The target is a rhodanese-related sulfurtransferase from Bacillota.

Target sequence: MSLDFISSKEVLKYIQQGDSVVIDIRDRKSYREGHIPGALSMPFDDFDENAPVLSGYGTIILCCERGATSLLLGRRLSRKGLRVLSIGGGMEAWRGPVV

Starting nanobody, numbered sequentially along the chain: EVQLQESGGGLVQAGGSLRLSCAASGRTSSILEVGWFRQAPGKEREFVAEINWRGGVTYYADSVKGRFTISRDNAKNTVYLQMNSLKPEDTAVYYCAAITDSDPSRRYWGQGTQVTVSS

Predicted starting complex, target first:
């Protein structure tokens, strides 16, 4: 079994290490209403798998509302060679800071 | 911690341009996001534009998209807001704000700079 998930407790540690980014794939309205600090808004509906920003980090952490969409996209990106984690349970399960 | 100082506000005719600056000092390596917000008299503070500190990705409120540009100069720890095609409804106090990894539950705010657009 490969580990595709990351918990709320670990996400901020990954961000602080400076080689990881959270990508919020919810719609832009949801992002503006509250998002994980430092997250980029790249909604699933118009997600660009070739966006140059994706290559600028060693680890991509995907966030959706409930976790299912980010897992699917994460598997696609991993097959392209990106190191990707999904936040388990999405924003519904998120227990860290929201800005 | 992080301190922010805005500058560049002033009085301008409708259709004109201004460039605002937000100079960051202190623990600037902890910054995750910098944004511009504005507050007109009698209204709630509203989002204008934001830049992700490391990736340089930008976001804009619909009301300013195409007219305003946020950018940064990493060497100077300064974020800019270029405001073109200004309208009277852009009149407000403009604030820059930062989100940091050291206290990510809150924004650190500058003191604000007044922008007045006369018709």
């Amino acid at each position: 079994m490969s580990l595709d998930f990351i918990s709320s407790k670990e996400v901020l540690k990954y961000i602080q290490q400076g080689d990881s980014v959270v990508i919020d794939i919810r719609d832009r309205k949801s992002y503006r209403e509250g998002h994980i600090p430092g997250a980029l808004s790249m909604p699933f509906d118009d997600f660009d798998e070739n966006a140059p920003v994706l290559s600028g980090y060693g680890t991509i952490i995907l966030c959706c509302e409930r976790g299912a969409t980010s897992l699917l996209l994460g598997r696609r990106l991993s097959r392209k060679g990106l190191r990707v984690l999904s936040i388990g349970g999405g924003m519904e399960a998120w227990r860290g800071p929201v800005v | 911690e992080v301190q922010l100082q805005e500058s560049g506000g002033g009085l301008v005719q409708a259709g004109g341009s201004l460039r605002l600056s937000c100079a960051a000092s202190g623990r600037t390596s902890s910054i995750l996001e910098v944004g511009w917000f504005r507050q007109a008299p009698g209204k709630e503070r509203e989002f204008v534009a934001e830049i992700n500190w490391r990736g340089g990705v930008t976001y804009y409120a619909d009301s300013v998209k195409g007219r305003f540009t946020i950018s940064r100069d990493n060497a100077k720890n300064t974020v800019y807001l270029q405001m073109n095609s200004l309208k009277p409804e852009d009149t407000a106090v403009y604030y820059c704000a930062a989100i940091t990894d050291s206290d990510p539950s809150r924004r650190y705010w500058g003191q604000g700079t007044q922008v007045t657009v006369s018709s």

Every structure and outcome here is computed rather than measured, so each verdict on binding is a prediction drawn from a modelled interface.

The first step makes Glu33Tyr and Ile99Val in the starting nanobody, the initial parent. Glu33, in CDR1, hydrogen-bonds to the target's His35 and Gly38 backbone, while Ile99, in CDR3, rests against target Pro37 and Val99. The predicted effect is strongly negative, and the parent stays. The variant has no reliable pose. Lost hydrogen bonds or thinner nonpolar packing could each be responsible.

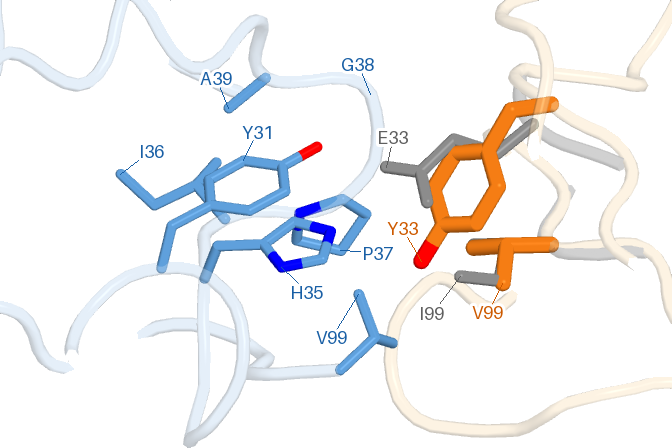
Glu33Tyr and Ile99Val overlaid on the parent's pose near target His35, Pro37, Gly38 and Val99, with old side chains gray, new ones orange and target residues blue. Dashes in these pictures mark polar contacts in a single prediction; the text goes by what most predictions agree on, which may be fewer bonds.

Pro104Thr alters a CDR3 residue that lies against the target's Pro37 and Pro97. It has a large negative predicted effect and is dropped. With no trustworthy pose, one can only infer that a small, partly polar side chain replaces ring-to-ring packing poorly.

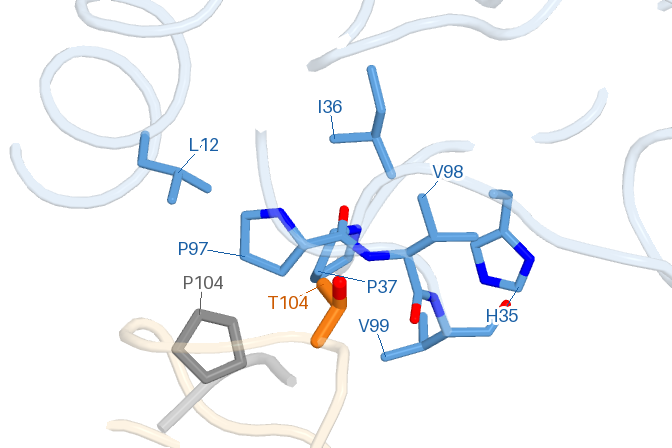
Pro104Thr on the parent's pose, beside target Pro37 and Pro97.

Next come Ile99Glu and Asp101Thr, both in CDR3. Ile99 covers target Pro37 and Val99, whereas Asp101 only grazes target Gln16. The prediction is sharply negative, and neither is kept. No convincing complex forms, perhaps because a carboxylate is costly to bury against nonpolar residues, although Thr101 may contribute.

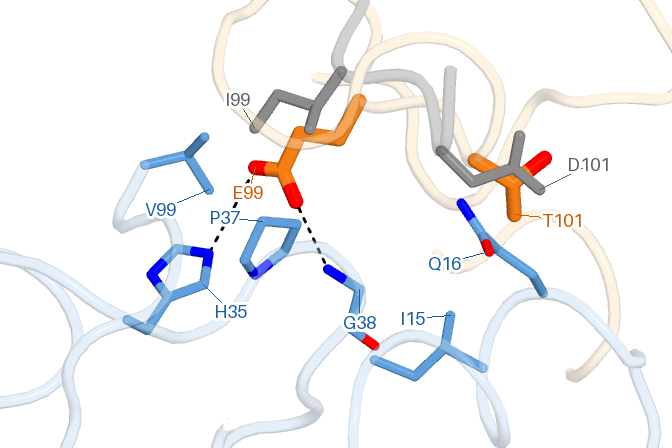
Ile99Glu and Asp101Thr with target Gln16, Pro37 and Val99.

Tyr59Arg is paired with Ile99Ala. Tyr59, in CDR2, contacts target Tyr31, Leu40 and Ser41 and hydrogen-bonds to that serine's backbone; Ile99 meets target Pro37 and Val99. The pair is discarded for a strongly negative predicted effect. Its placement is uncertain, but alanine would remove packing surface, and arginine would bring positive charge near target Arg32.

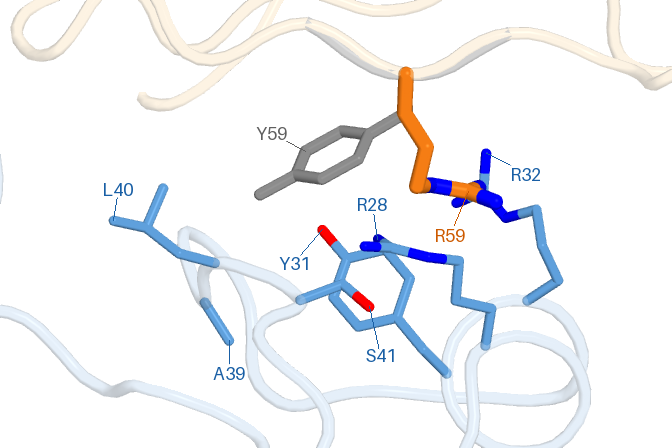
Tyr59Arg on the parent's pose, near target Tyr31, Arg32, Leu40 and Ser41.

Asp101Tyr and Ser105Gly change CDR3 residues at the fringe: Asp101 brushes target Gln16, and Ser105 brushes target Pro97 and Val99. The predicted effect is positive, and this variant becomes the parent. Tyr101 now lies against target Gln16, while Gly105 remains marginal. Added packing or a more flexible loop might explain the gain, but the two cannot be separated.

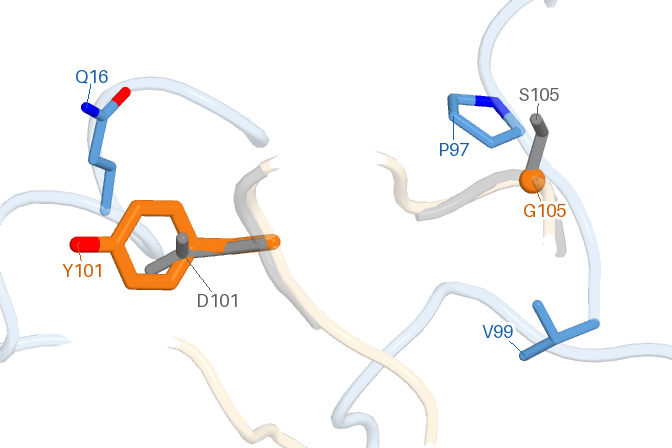
Asp101Tyr and Ser105Gly with target Gln16, Pro97 and Val99.

Tyr59Lys replaces a residue that, in this parent, touches target Leu40 and Ser41 and bonds to the latter's backbone. The predicted effect is heavily negative, so tyrosine stays. No dependable pose emerges. As with arginine here, repulsion from target Arg32 is a plausible cause.

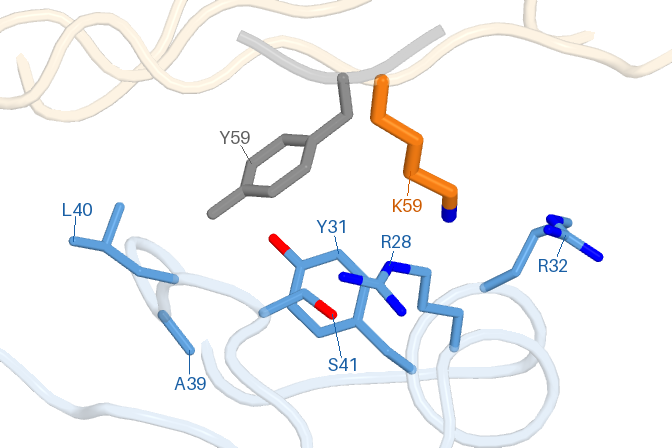
Tyr59Lys near target Arg28, Arg32, Leu40 and Ser41.

Tyr101Phe comes with Arg107Val. Tyr101 leans on target Gln16, and Arg107, in CDR3, sits near the like-charged target Arg32. A large negative predicted effect leaves the parent in place. The variant cannot be placed reliably, and the contacts do not explain why, since removing a repulsion would ordinarily help.

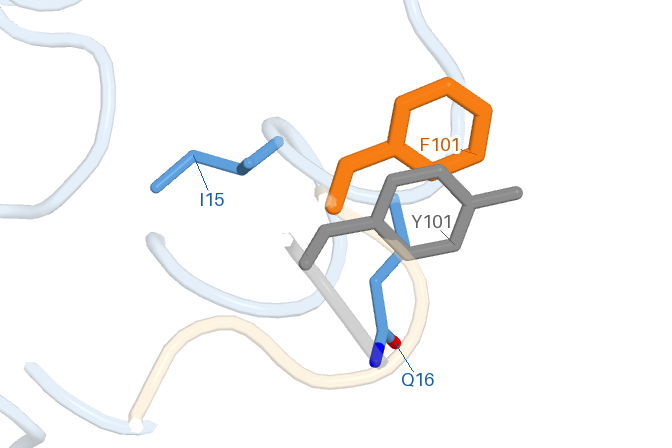
Tyr101Phe beside target Ile15 and Gln16.

Ile99Trp enlarges the side chain facing target Pro37 and Val99. The prediction is strongly negative, and isoleucine is retained. There is no credible pose to inspect, but tryptophan may be too bulky, suggesting that shape matters as well as nonpolar character.

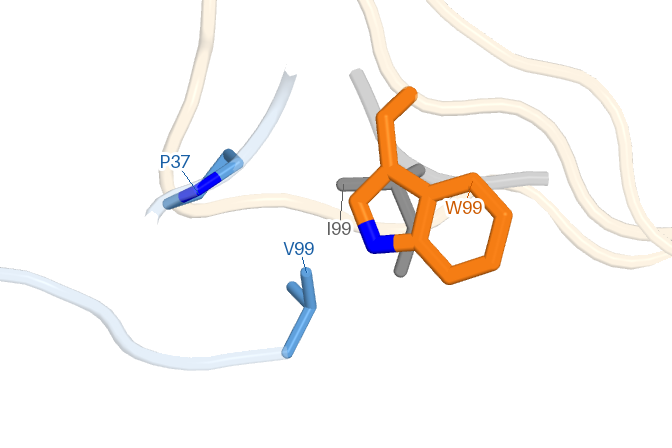
Ile99Trp with target Pro37 and Val99.

Asn52Trp and Pro104Tyr introduce aromatic side chains. Asn52, in CDR2, bonds to the target's Ala39 backbone and touches its Leu40; Pro104 meets target Pro37 and Pro97. Their joint predicted effect is very negative, and both are dropped. The pose is unresolved. Crowding at binder position 52 could suffice, so this says little about Tyr104.

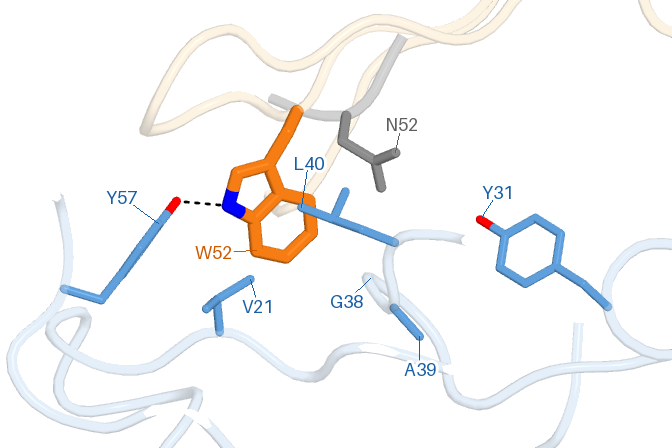
Asn52Trp near target Gly38, Ala39 and Leu40.

Tyr59Ser and the reversion Tyr101Asp follow. Tyr59 contacts target Leu40 and Ser41, including the backbone hydrogen bond, and Tyr101 contacts target Gln16. Together they have a positive predicted effect and give the new parent. Ser59 only skims target Arg32, and Asp101 scarcely reaches target Gln16, so the contacts do not explain the gain. Tyrosine at 59 is evidently dispensable, which suggests that lysine's problem is its charge or length.

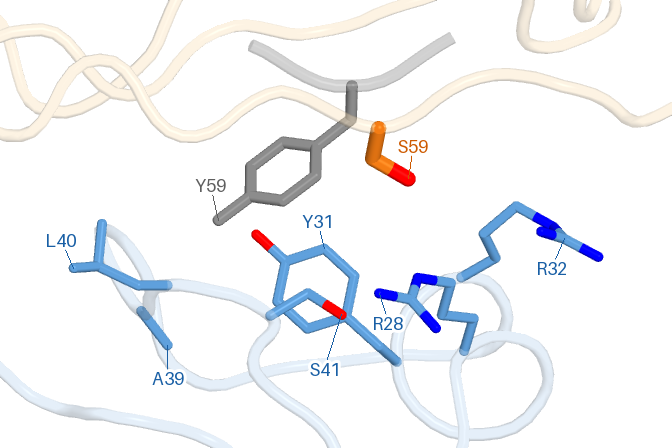
Tyr59Ser with target Arg32, Leu40 and Ser41.

Arg54Lys and Arg107Lys both preserve charge. Arg54, in CDR2, bonds to the target's Gly18 backbone and lies against its Tyr57, while Arg107 now touches target Val99. The predicted effect is large and negative, and both arginines stay. No reliable pose is found. Lysine may be unable to reproduce the flat shape and hydrogen bonding of arginine's tip at either or both sites.

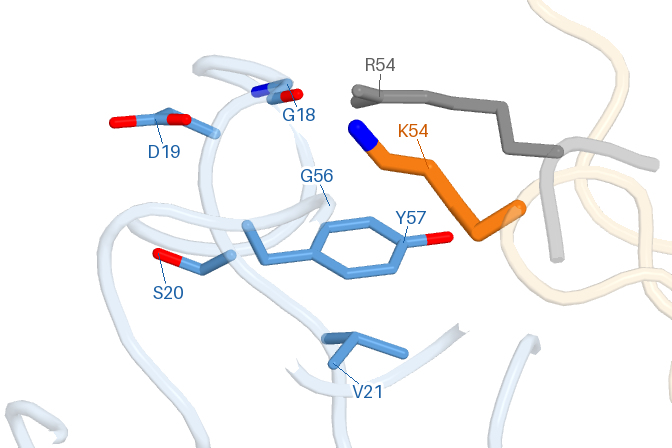
Arg54Lys on the parent's pose, near target Gly18 and Tyr57.

Another step combines Asn52Glu and Pro104Leu. Asn52 here bonds to the backbones of target Gly38 and Ala39 and touches target Leu40; Pro104 still meets target Pro37 and Pro97. The result is a sharply negative prediction, and the pair is set aside. Placement is again uncertain. Glutamate cannot donate hydrogen bonds as asparagine does, which may matter, and leucine's share is unknown.

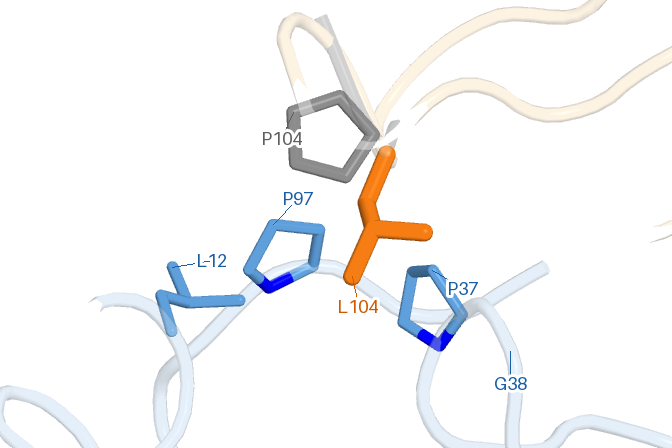
Pro104Leu on the parent's pose, with target Leu12, Pro37 and Pro97.

Asn52Lys changes that same asparagine alone, beside target Gly38, Ala39 and Leu40. Its predicted effect is strongly negative, leaving the parent unchanged. Although no firm pose results, this isolates position 52, where a short, neutral amide seems to fit the target backbone better than a long, charged chain.

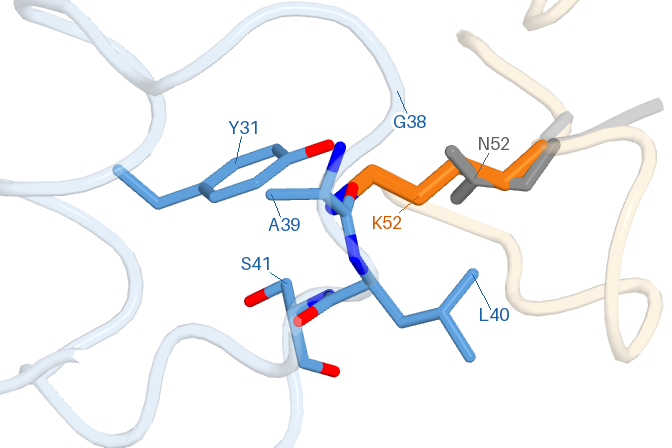
Asn52Lys on the parent's pose, near target Gly38, Ala39 and Leu40.

Pro104Phe replaces the proline resting on target Pro37 and Pro97. Here the predicted effect is positive, and the substitution is carried forward. Phe104 keeps those contacts and also reaches target Leu12, Ile15 and Gln16. The large nonpolar ring probably covers a mostly hydrophobic patch that proline only partly occupies and threonine suits poorly. The earlier tyrosine and leucine variants may have been undone by their accompanying substitutions at 52.

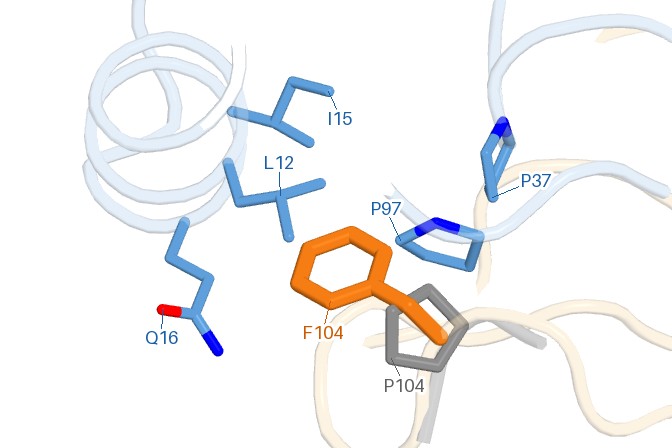
Pro104Phe among target Leu12, Ile15, Gln16, Pro37 and Pro97.

Leu32Asn alters a CDR1 residue nestled against target Ile15, Pro37 and Gly38. Leucine stays, as the predicted effect is heavily negative. The variant lacks a dependable pose. Because the side chains are similar in size, placing a polar amide on a nonpolar surface is the likely cost.

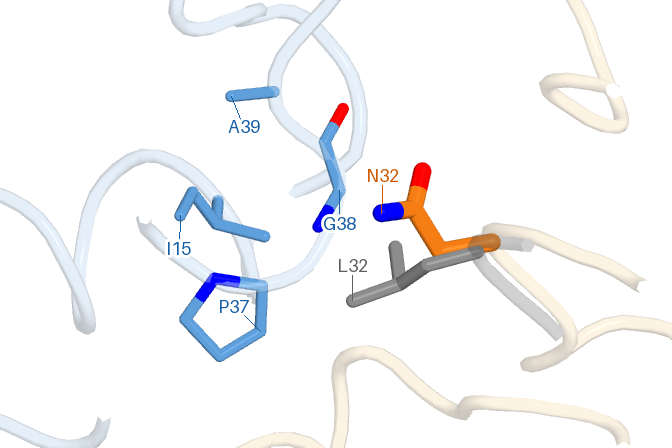
Leu32Asn on the parent's pose, with target Ile15, Pro37 and Gly38.

Glu33Pro replaces the glutamate that bonds to the target's His35 and Gly38 backbone. A strongly negative predicted effect rules it out. No convincing pose remains; proline cannot supply glutamate's hydrogen bonds and may also distort the binder's backbone.

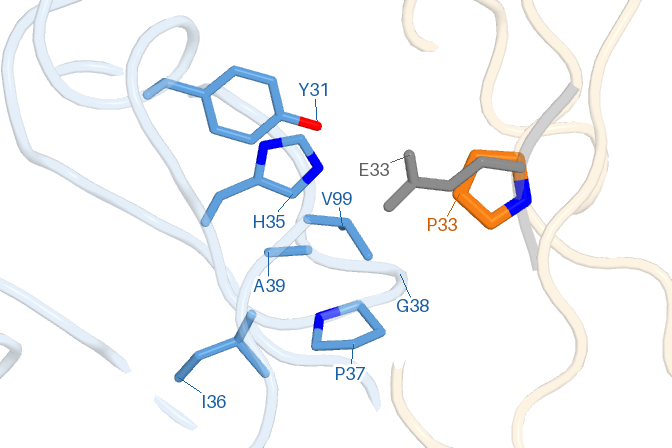
Glu33Pro on the parent's pose, near target His35 and Gly38.

Gly105Ser restores the original residue where glycine lightly touches target Pro97 and Val99. The predicted effect is positive, making this the parent. Ser105 merely grazes target Pro97, but contacts shift elsewhere. Binder Arg54 trades hydrogen bonds to the backbones of target Gly18 and Gly56 for those of target Ile15 and Ser20, and settles against that isoleucine. Binder Asn52 loses its bond to target Gly38. The gain may reflect a small repositioning of the nanobody more than any direct contribution from serine.

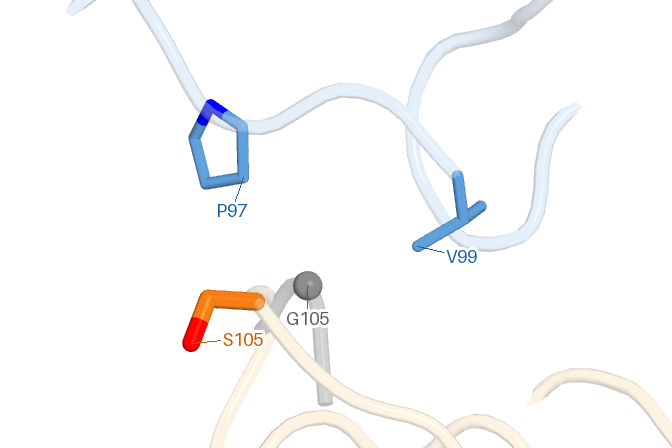
Gly105Ser beside target Pro97 and Val99.

Leu32Met and Arg54Val are made together. Leu32 sits on target Ile15, Pro37 and Gly38, while Arg54 bonds to the target's Ile15 and Ser20 backbones and touches its Ile15 and Tyr57. The prediction is very negative, and neither is kept. The pose is unreliable. Valine lacks arginine's reach and hydrogen-bond donors, though methionine could also disturb the fit.

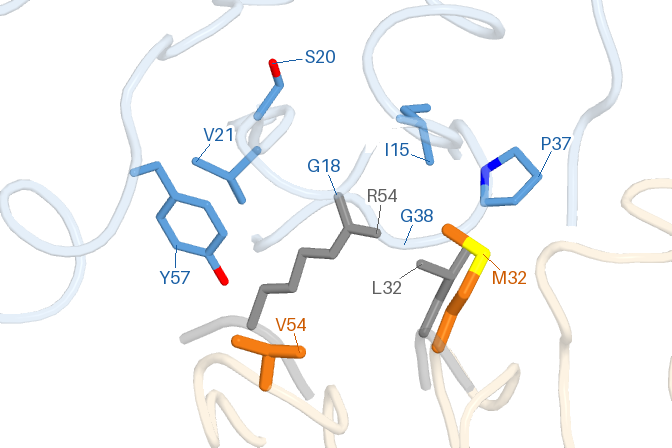
Arg54Val and Leu32Met with target Ile15, Ser20, Pro37 and Tyr57.

Asn52Ile exchanges the amide that bonds to the target's Ala39 backbone and touches its Leu40. The predicted effect is large and negative, so the parent stands. Ile52 still contacts target Leu40 but makes no hydrogen bond. Binder Leu32 also loses target Gly38, and binder Arg54 loses its packing against target Ile15 and its bond to target Ser20. Asparagine's bond probably helps hold the neighbouring contacts in register.

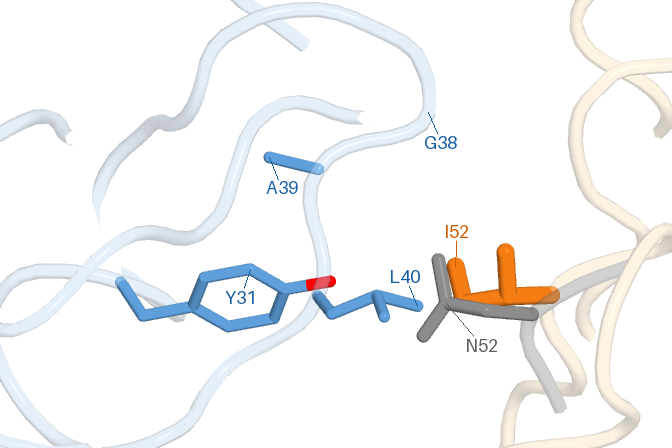
Asn52Ile near target Gly38, Ala39 and Leu40.

The best design overall is the parent left by Gly105Ser. With positions 101 and 105 reverted, it differs from the start only by Tyr59Ser and Pro104Phe. Their combined predicted effect is strongly positive, and the interface is modelled with confidence.

Final sequence: EVQLQESGGGLVQAGGSLRLSCAASGRTSSILEVGWFRQAPGKEREFVAEINWRGGVTSYADSVKGRFTISRDNAKNTVYLQMNSLKPEDTAVYYCAAITDSDFSRRYWGQGTQVTVSS

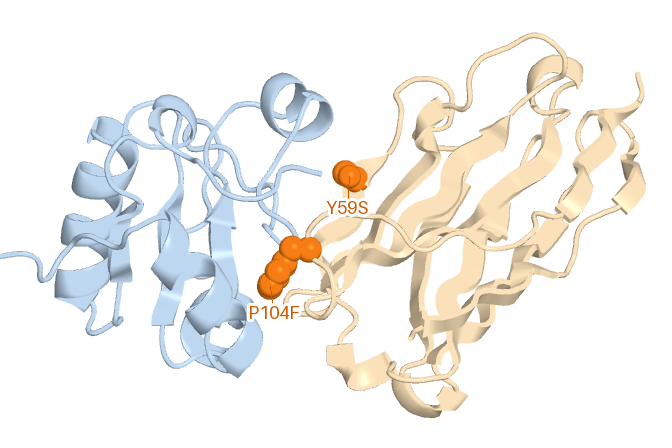
The final complex, with the target pale blue, the binder pale orange and the Tyr59Ser and Pro104Phe side chains as orange spheres.

The predictions favor a binder that surrounds target Pro37 with well-fitted nonpolar side chains: leucine at 32, isoleucine at 99 and phenylalanine at 104, which extends to target Leu12 and Ile15. They also favor specific polar partners, with binder Glu33 bonding to target His35 and Gly38, and binder Asn52 and Arg54 bonding to exposed target backbone. The binder's Phe47, Glu50 and Val57 are never varied but complete the modelled interface: Phe47 lies against target Arg32, Glu50 forms a salt bridge with that arginine and bonds to target Tyr31, and Val57 covers target Leu40.

A small, neutral serine suits binder position 59, while 101 and 105 accept more than one residue. The predictions argue against positive charge at 59, tryptophan at 99, small polar residues at 32 or 104, and replacing Glu33 or Asn52. Shrinking or charging Ile99 and replacing Arg54 or Arg107 also look unfavorable, although that evidence comes only from paired substitutions.